# Reading a minibinder interface on flavin reductase, change by change

The binder covered a loop-rich surface of flavin reductase from Streptomycetaceae, where several arginines sit among exposed backbone groups and nonpolar side chains. The starting design was a helical minibinder of 79 residues.

Target sequence: MAIDDELFRAVFSAHPAAVCVVTAAGPDDVPSGLTTSAVTAVSMEPPLLLVCVGTGSRTLAALRHSGGFAVNFLAAHNERLSDRFAGKSTQKFAGLAWRPSERAAGAPLLPARHLSAVAECRVHQEVAAGDHSVFLGRVEGATVHGRAPMLYHERAYLNLPAPALAGP

Starting binder: MGWLTPNGIYKTAESEQAFILRASELAEEKGLDPLNDADFKIAAKELMRELGFSEEQVRFFSKNFKDFLFLRPTSKKGR

Computed backbone of the complex, before any changes:
């Protein structure tokens, strides 16, 4: 007997997790990206993390093509950006600047104003795992911006607090 | 570090994040798209004026906006 799908989702909805956009360069350097919270640290030596990517995702094809990816950890109050990259649009990057990461085989780096941190990775190993693949990434570079993060918990965004705005 | 001026009026990541959030809200209030970098810049400049920044400071921000999009204030220098 398989576990009920709704129960499975309920258990993992109860787990608070950072919202990330995983980006990679596809064929002809076409940028791809997908919102996910399925990211965790794996190892310090070597420095590894993992991301889980659905087998029907365009981002999966880009990961396999380039062998590199970036994990863009979203700062608080970036629900719109998260929703944009969670969808199926071919226009996810419209109006949004990005730069290819040299360390991550051209993976798009999103503008820093949206991020609490970013990790630039090379694919270390892919492990097929049912309807997803687990990609282990060797972290080749990282930046911590120190902004409050956005989390996902109980199927809703949760923004950790930032200080009140002050003038000059 | 702060990406508003060389003098670092917003010297912490927390105060910089507050400015970014308020500028994004102002963009929405004006019917602009805060995810569009050009639209965000318009709102950010307006917010700077509301907060009492001088026109000289606004021009500095505007002139260097692309550098502020990908600011690398505390990271190790890339190769």
């Amino acid at each position: 007997m398989a576990i009920d799908d709704e129960l499975f989702r309920a258990v993992f909805s109860a787990h608070p997790a950072a919202v990330c956009v995983v980006t990679a360069a596809g064929p002809d350097d076409v940028p791809s990206g997908l919102t996910t919270s399925a990211v965790t640290a794996v190892s310090m030596e070597p420095p590894l993390l993992l991301v889980c990517v659905g087998t029907g995702s365009r981002t999966l094809a880009a990961l396999r093509h380039s062998g590199g990816f970036a994990v863009n950890f979203l700062a608080a109050h970036n629900e719109r950006l998260s929703d944009r990259f969670a969808g199926k649009s071919t226009q996810k990057f419209a109006g949004l600047a990005w730069r290819p990461s040299e360390r991550a085989a051209g993976a798009p780096l999103l503008p820093a104003r949206h991020l609490s941190a970013v990790a630039e990775c090379r694919v270390h190993q892919e492990v097929a795992a049912g309807d997803h693949s687990v990609f282990l990434g060797r972290v080749e570079g990282a930046t911590v911006h120190g902004r409050a993060p956005m989390l996902y918990h109980e199927r809703a965004y949760l923004n950790l607090p930032a200080p009140a705005l002050a003038g000059p | 570090m702060g990406w508003l001026t060389p003098n670092g009026i917003y010297k912490t990541a927390e105060s910089e994040q507050a400015f970014i959030l308020r500028a994004s809200e102002l963009a929405e209030e004006k019917g602009l798209d805060p995810l569009n970098d050009a639209d965000f810049k318009i709102a950010a400049k307006e917010l700077m004026r509301e907060l009492g920044f001088s026109e000289e400071q606004v021009r500095f921000f505007s002139k260097n906006f692309k550098d502020f999009l990908f600011l690398r204030p505390t990271s190790k220098k890339g190769r």

Nothing here was measured; every structure and outcome is a computed prediction. Each variant was made from the current lead, meaning the best design up to that point, and compared with it. All changes were on the binder.

## 1. E16K+D33E+L51Y

With E16K+D33E+L51Y, predicted affinity fell far below that of the starting design. In helix 2, binder E16 had formed a salt bridge with target R147, while the loop residue D33 had paired with target R80 and R84. L51, in helix 3, had no stable contact.

The variant could not be placed reliably on the target, so its contacts are unknown. A lysine facing an arginine is a natural suspect, but the changes came together and none can be blamed alone. They were discarded.

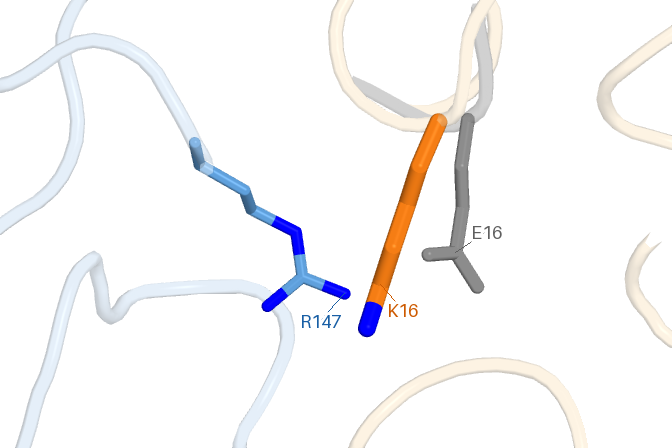
E16K laid onto the earlier design's pose, with the old side chain in gray, the new one in orange and target R147 in blue. Here and below, any dashes link polar atoms that lie close in one sampled model; the text goes by what most predictions agree on, which may be fewer bonds.

## 2. F70S

F70S probably made a worse binder, going by the prediction. The phenylalanine, in helix 4, had rested against target A97, W98, R99 and P111, and with serine no dependable binding arrangement emerged. A small hydroxyl side chain presumably could not cover the surface that the ring had buried. F70 stayed.

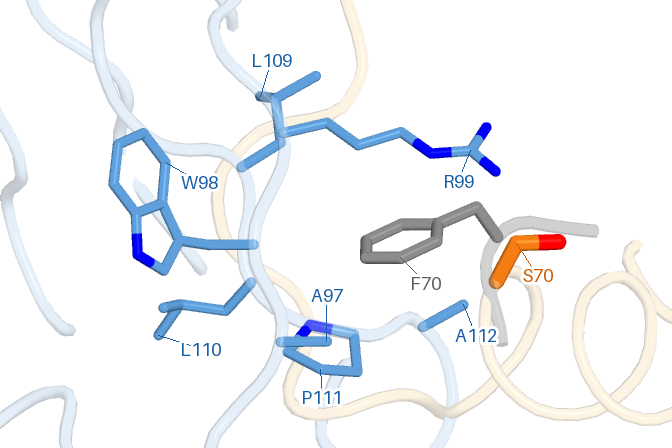
F70S laid onto the earlier design's pose, with target A97, W98, R99 and L109 through A112.

## 3. E16D

For the E16D variant, the computed strength of binding shrank sharply. Aspartate keeps the negative charge that had paired with target R147 but is one methylene shorter, and the variant's position on the target became uncertain. The likely lesson is that this salt bridge depends on reach as well as charge, although aspartate's poorer fit in helices may also have mattered. The starting design remained the current lead.

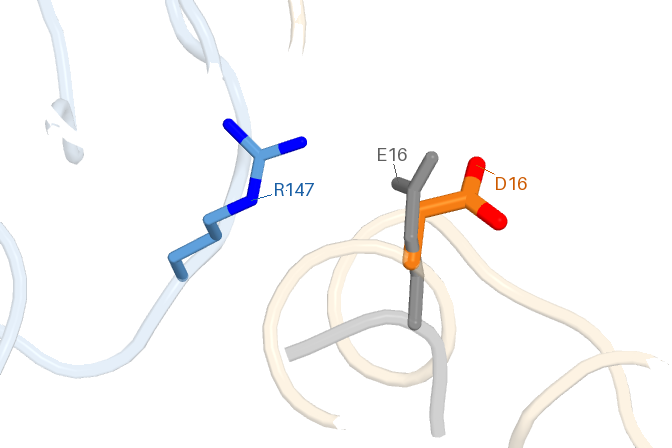
E16D laid onto the earlier design's pose, with target R147.

## 4. D37S+L71E+G78L

Checked in silico, D37S+L71E+G78L looked like an upgrade. At binder position 37, in helix 3, serine kept the hydrogen bonds to the backbone of target G95 and A97 but gave up the salt bridge to target R113. The loop residue L71 had only grazed target H145, whereas E71 lay against it and paired with target R99. Near the binder's end, L78 reached target P47 and V139, where glycine had made no lasting contact.

The binder also shifted, with its F70 leaving target A97 and P111 for R113. The new contacts may have outweighed the lost ones, though individual contributions cannot be separated here. All three changes went into the current lead.

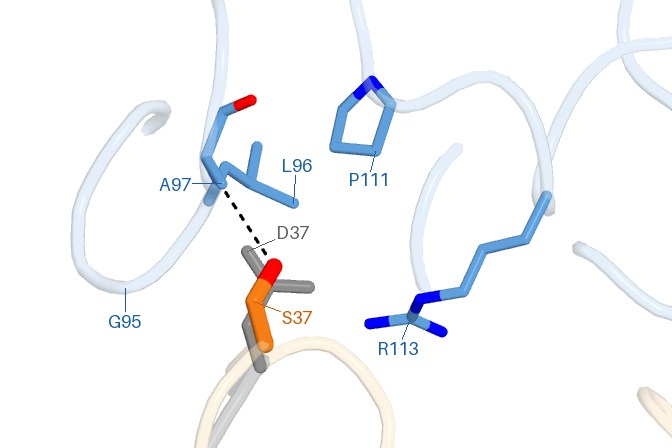
D37S with target G95, L96, A97, P111 and R113.

## 5. Q17D+S37D

Against the current lead, Q17D+S37D was predicted to be better. In helix 2, Q17 had leaned on target R147 and A148 and hydrogen-bonded to the A148 backbone; D17 exchanged this for a salt bridge with R147. Returning to D37 restored the salt bridge with target R113 while keeping the backbone hydrogen bonds.

The binder moved again, and its L69 gained main-chain hydrogen bonds with target A112 and R113. Both changes put an acid beside an arginine, a plausible reason for the gain, although neither was tested alone. Both were carried forward.

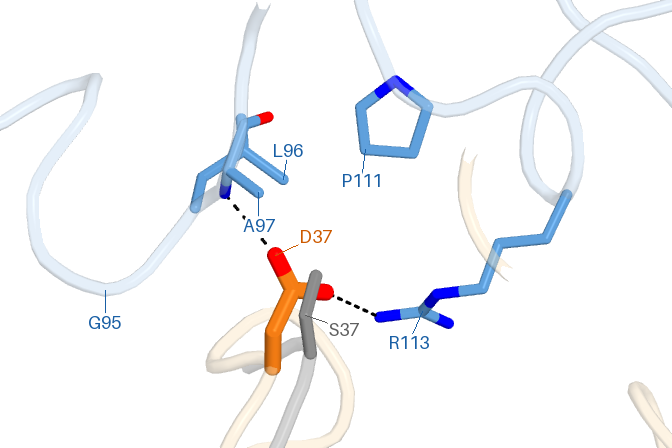
S37D with target G95, L96, A97, P111 and R113.

## 6. P6A

With P6A, predicted affinity increased relative to the current lead. Neither proline nor alanine made a stable target contact from this position in helix 1. Elsewhere, binder Y10 settled against target A166 and hydrogen-bonded to its backbone, and binder E14 met target P163.

Proline restricts the backbone and lacks an amide hydrogen, so alanine may have let this segment sit more comfortably beside the target's C-terminal tail. Any such effect would be indirect. A6 was kept.

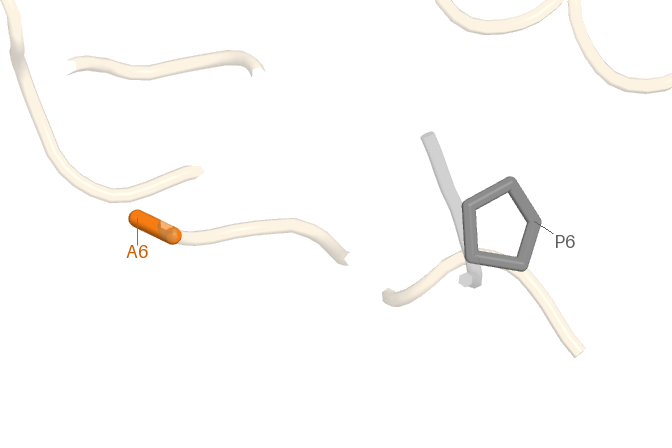
P6A with the old binder laid onto the new pose and no target residue close enough to draw.

## 7. E71G

The prediction marked E71G as probably a worse binder. By this stage, binder E71 lay against target A112, hydrogen-bonded to target H145 and formed a salt bridge with target R147. Glycine kept only a faint touch on A112. Losing the acidic side chain is the simplest explanation, and a floppier loop could have added to the cost. E71 was retained.

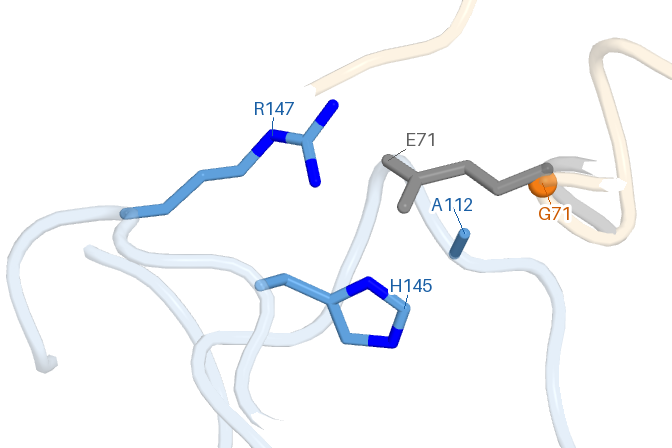
E71G with target A112, H145 and R147.

## 8. F19Y

For F19Y, the modelled strength of binding declined. This helix 2 residue only brushed target L165, whether it was phenylalanine or tyrosine, so the contacts do not explain the result. The added hydroxyl might have disturbed the binder's own packing, but that is a guess. The current lead kept F19.

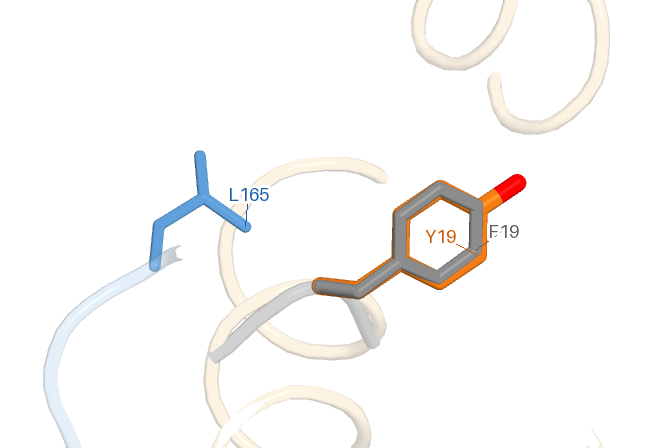
F19Y with target L165.

## 9. L69Y

In silico, L69Y looked like a major downgrade. In helix 4, L69 had nestled against target P111 while its main chain hydrogen-bonded to that of target A112. The tyrosine variant gave no trustworthy placement. A backbone hydrogen bond holds two chains close together, so there may have been too little room for a long, rigid ring. The change was dropped.

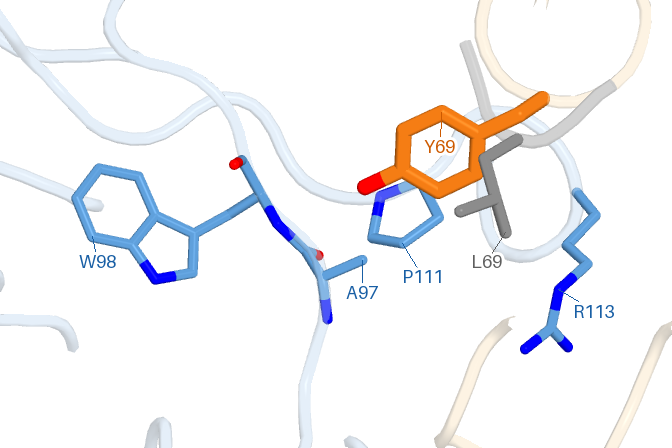
L69Y with target A97, W98, P111 and R113.

## 10. E16W+L69F

Compared with the current lead, E16W+L69F was computed to be far worse. It replaced both the acid that paired with target R147 and the leucine beside target P111, and the modelled complex was too uncertain to read contacts from.

The result fits the earlier variants at both positions, suggesting a preference for glutamate at 16 and against aromatic rings at 69. Still, E16W alone might account for the loss, so phenylalanine's own effect is unresolved. Neither change was kept.

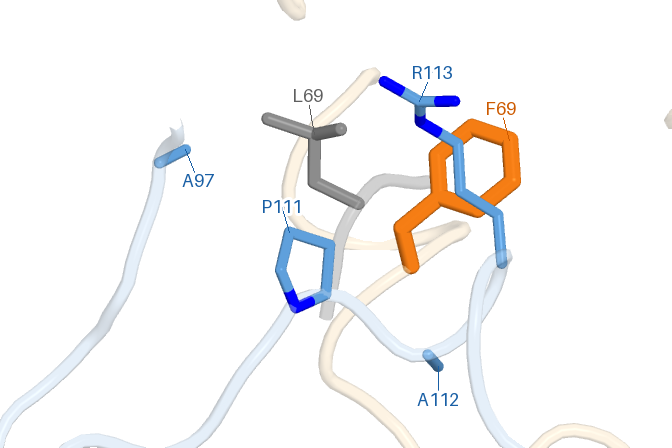
L69F with target A97, P111, A112 and R113.

## 11. F68L

With F68L, expected affinity decreased relative to the current lead. The ring of F68, in helix 4, had lain against target R113, whereas leucine found no regular partner. Binder F70 picked up target L110, but binder D17 lost its packing against target R147. An aromatic face suits arginine's flat, charged group, and the smaller leucine probably could not substitute for it. F68 stayed.

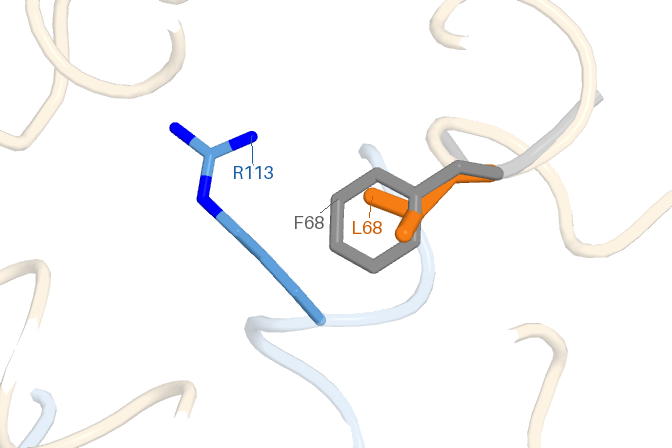
F68L with target R113.

## 12. F53V

By prediction, F53V was probably a much worse binder. From a binder loop, F53 had covered target G167 and P168 at the end of the tail, and valine held on to neither. The binder shifted, with its Y10 losing target A166 and its E14 losing target P163.

New contacts appeared, including binder I20 against target R147, but did not compensate. Aromatic rings pack well against proline, and this one may have helped hold the tail in place for other binder residues. The current lead was unchanged.

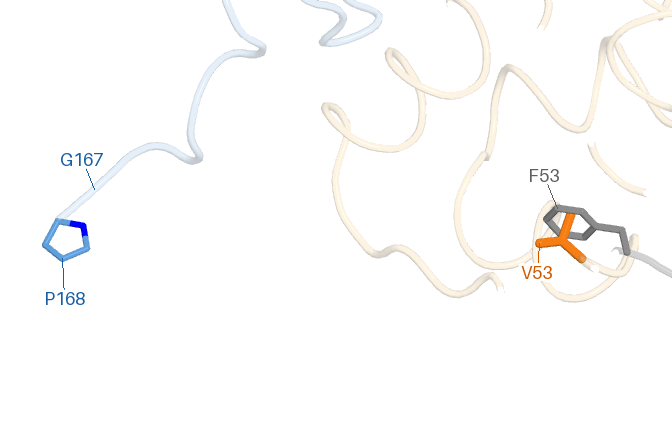
F53V with target G167 and P168.

## 13. A13Q

For A13Q, the predicted strength of binding grew. In the current lead, this helix 2 alanine no longer had a consistent target contact, while the longer glutamine just reached target H145, G146 and R147. A polar side chain may suit that edge of the interface, but such light contacts explain the gain only weakly. Q13 joined the current lead.

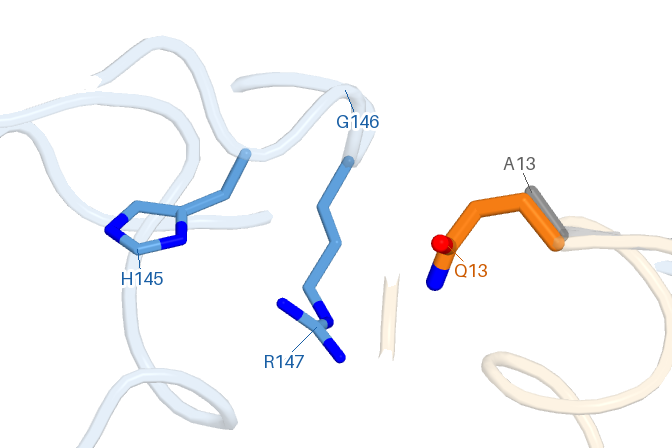
A13Q with target H145, G146 and R147.

## 14. Y10F+L35V

Checked computationally, Y10F+L35V looked like a wash. Without its hydroxyl, binder loop residue 10 lost the hydrogen bond to target A166 and only skimmed that residue. In another loop, V35 kept leucine's contacts with target R80, L81 and R84, added target L96, and made a backbone hydrogen bond to target R113.

Gains and losses may have cancelled, or both changes may have mattered little. Neither was carried forward.

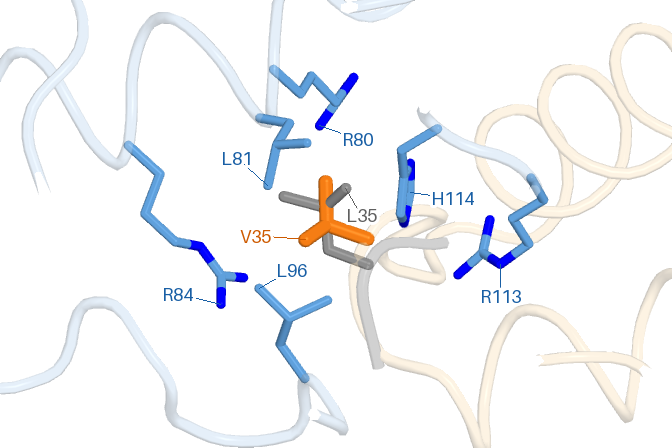
L35V with target R80, L81, R84, L96, R113 and H114.

## 15. L21Q+L51Y

Set against the current lead, L21Q+L51Y came out worse in the prediction. In helix 2, Q21 kept leucine's contact with target H77 and added a hydrogen bond to it. Binder L51 by now rested on target L165, a contact that tyrosine did not maintain. Binder Y10 also lost target A166, and binder E14 moved from target P163 to A162.

A looser hold on the tail is a plausible cause, but neither change was tested alone. The extra hydrogen bond did not rescue the pair, and both were left out.

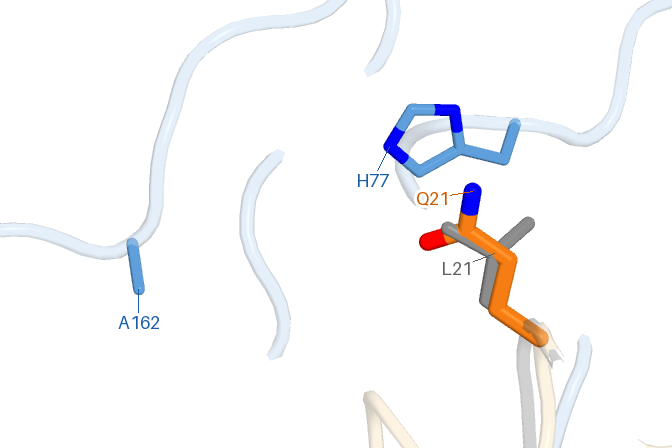
L21Q with target H77 and A162.

## The resulting design

The best design overall was variant 13, which carried P6A+A13Q+Q17D+L71E+G78L relative to the start, with position 37 back at aspartate. It was predicted to bind far better than the starting design, and its interface was modelled with confidence.

Final binder: MGWLTANGIYKTQESEDAFILRASELAEEKGLDPLNDADFKIAAKELMRELGFSEEQVRFFSKNFKDFLFERPTSKKLR

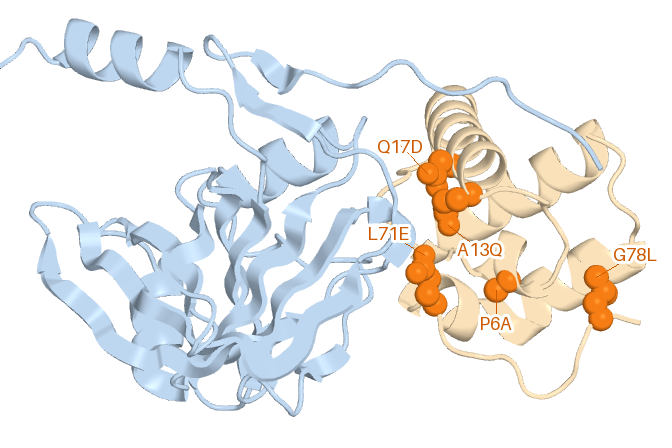
The whole final complex, with the target in pale blue, the binder in pale orange and side chains that differ from the start as orange spheres.

## What this target wants from a binder

The predictions favored acids facing the target's arginines. Binder E16, D17 and E71 gathered around target R147, while binder D37, E28 and D33 paired with target R113, R80 and R84, respectively. Length appeared to matter at position 16, where even aspartate fared badly.

They also favored phenylalanine at binder positions 53, 68 and 70, against the target's tail end, R113 and the patch around W98, respectively. Leucine was preferred at binder position 69, whose backbone bonded to target A112. Away from the centre, alanine beat proline at binder position 6, and glutamine beat alanine at 13. Binder L78 had no stable contact in the final model, so its value remains uncertain.

The predictions argued against shortening or removing the acid at binder position 16, stripping the side chain from 71, shrinking the interface phenylalanines, and putting tyrosine at 19 or 69. They also favored keeping hold of the target's tail, with binder Y10, L51 and F53 lying along it.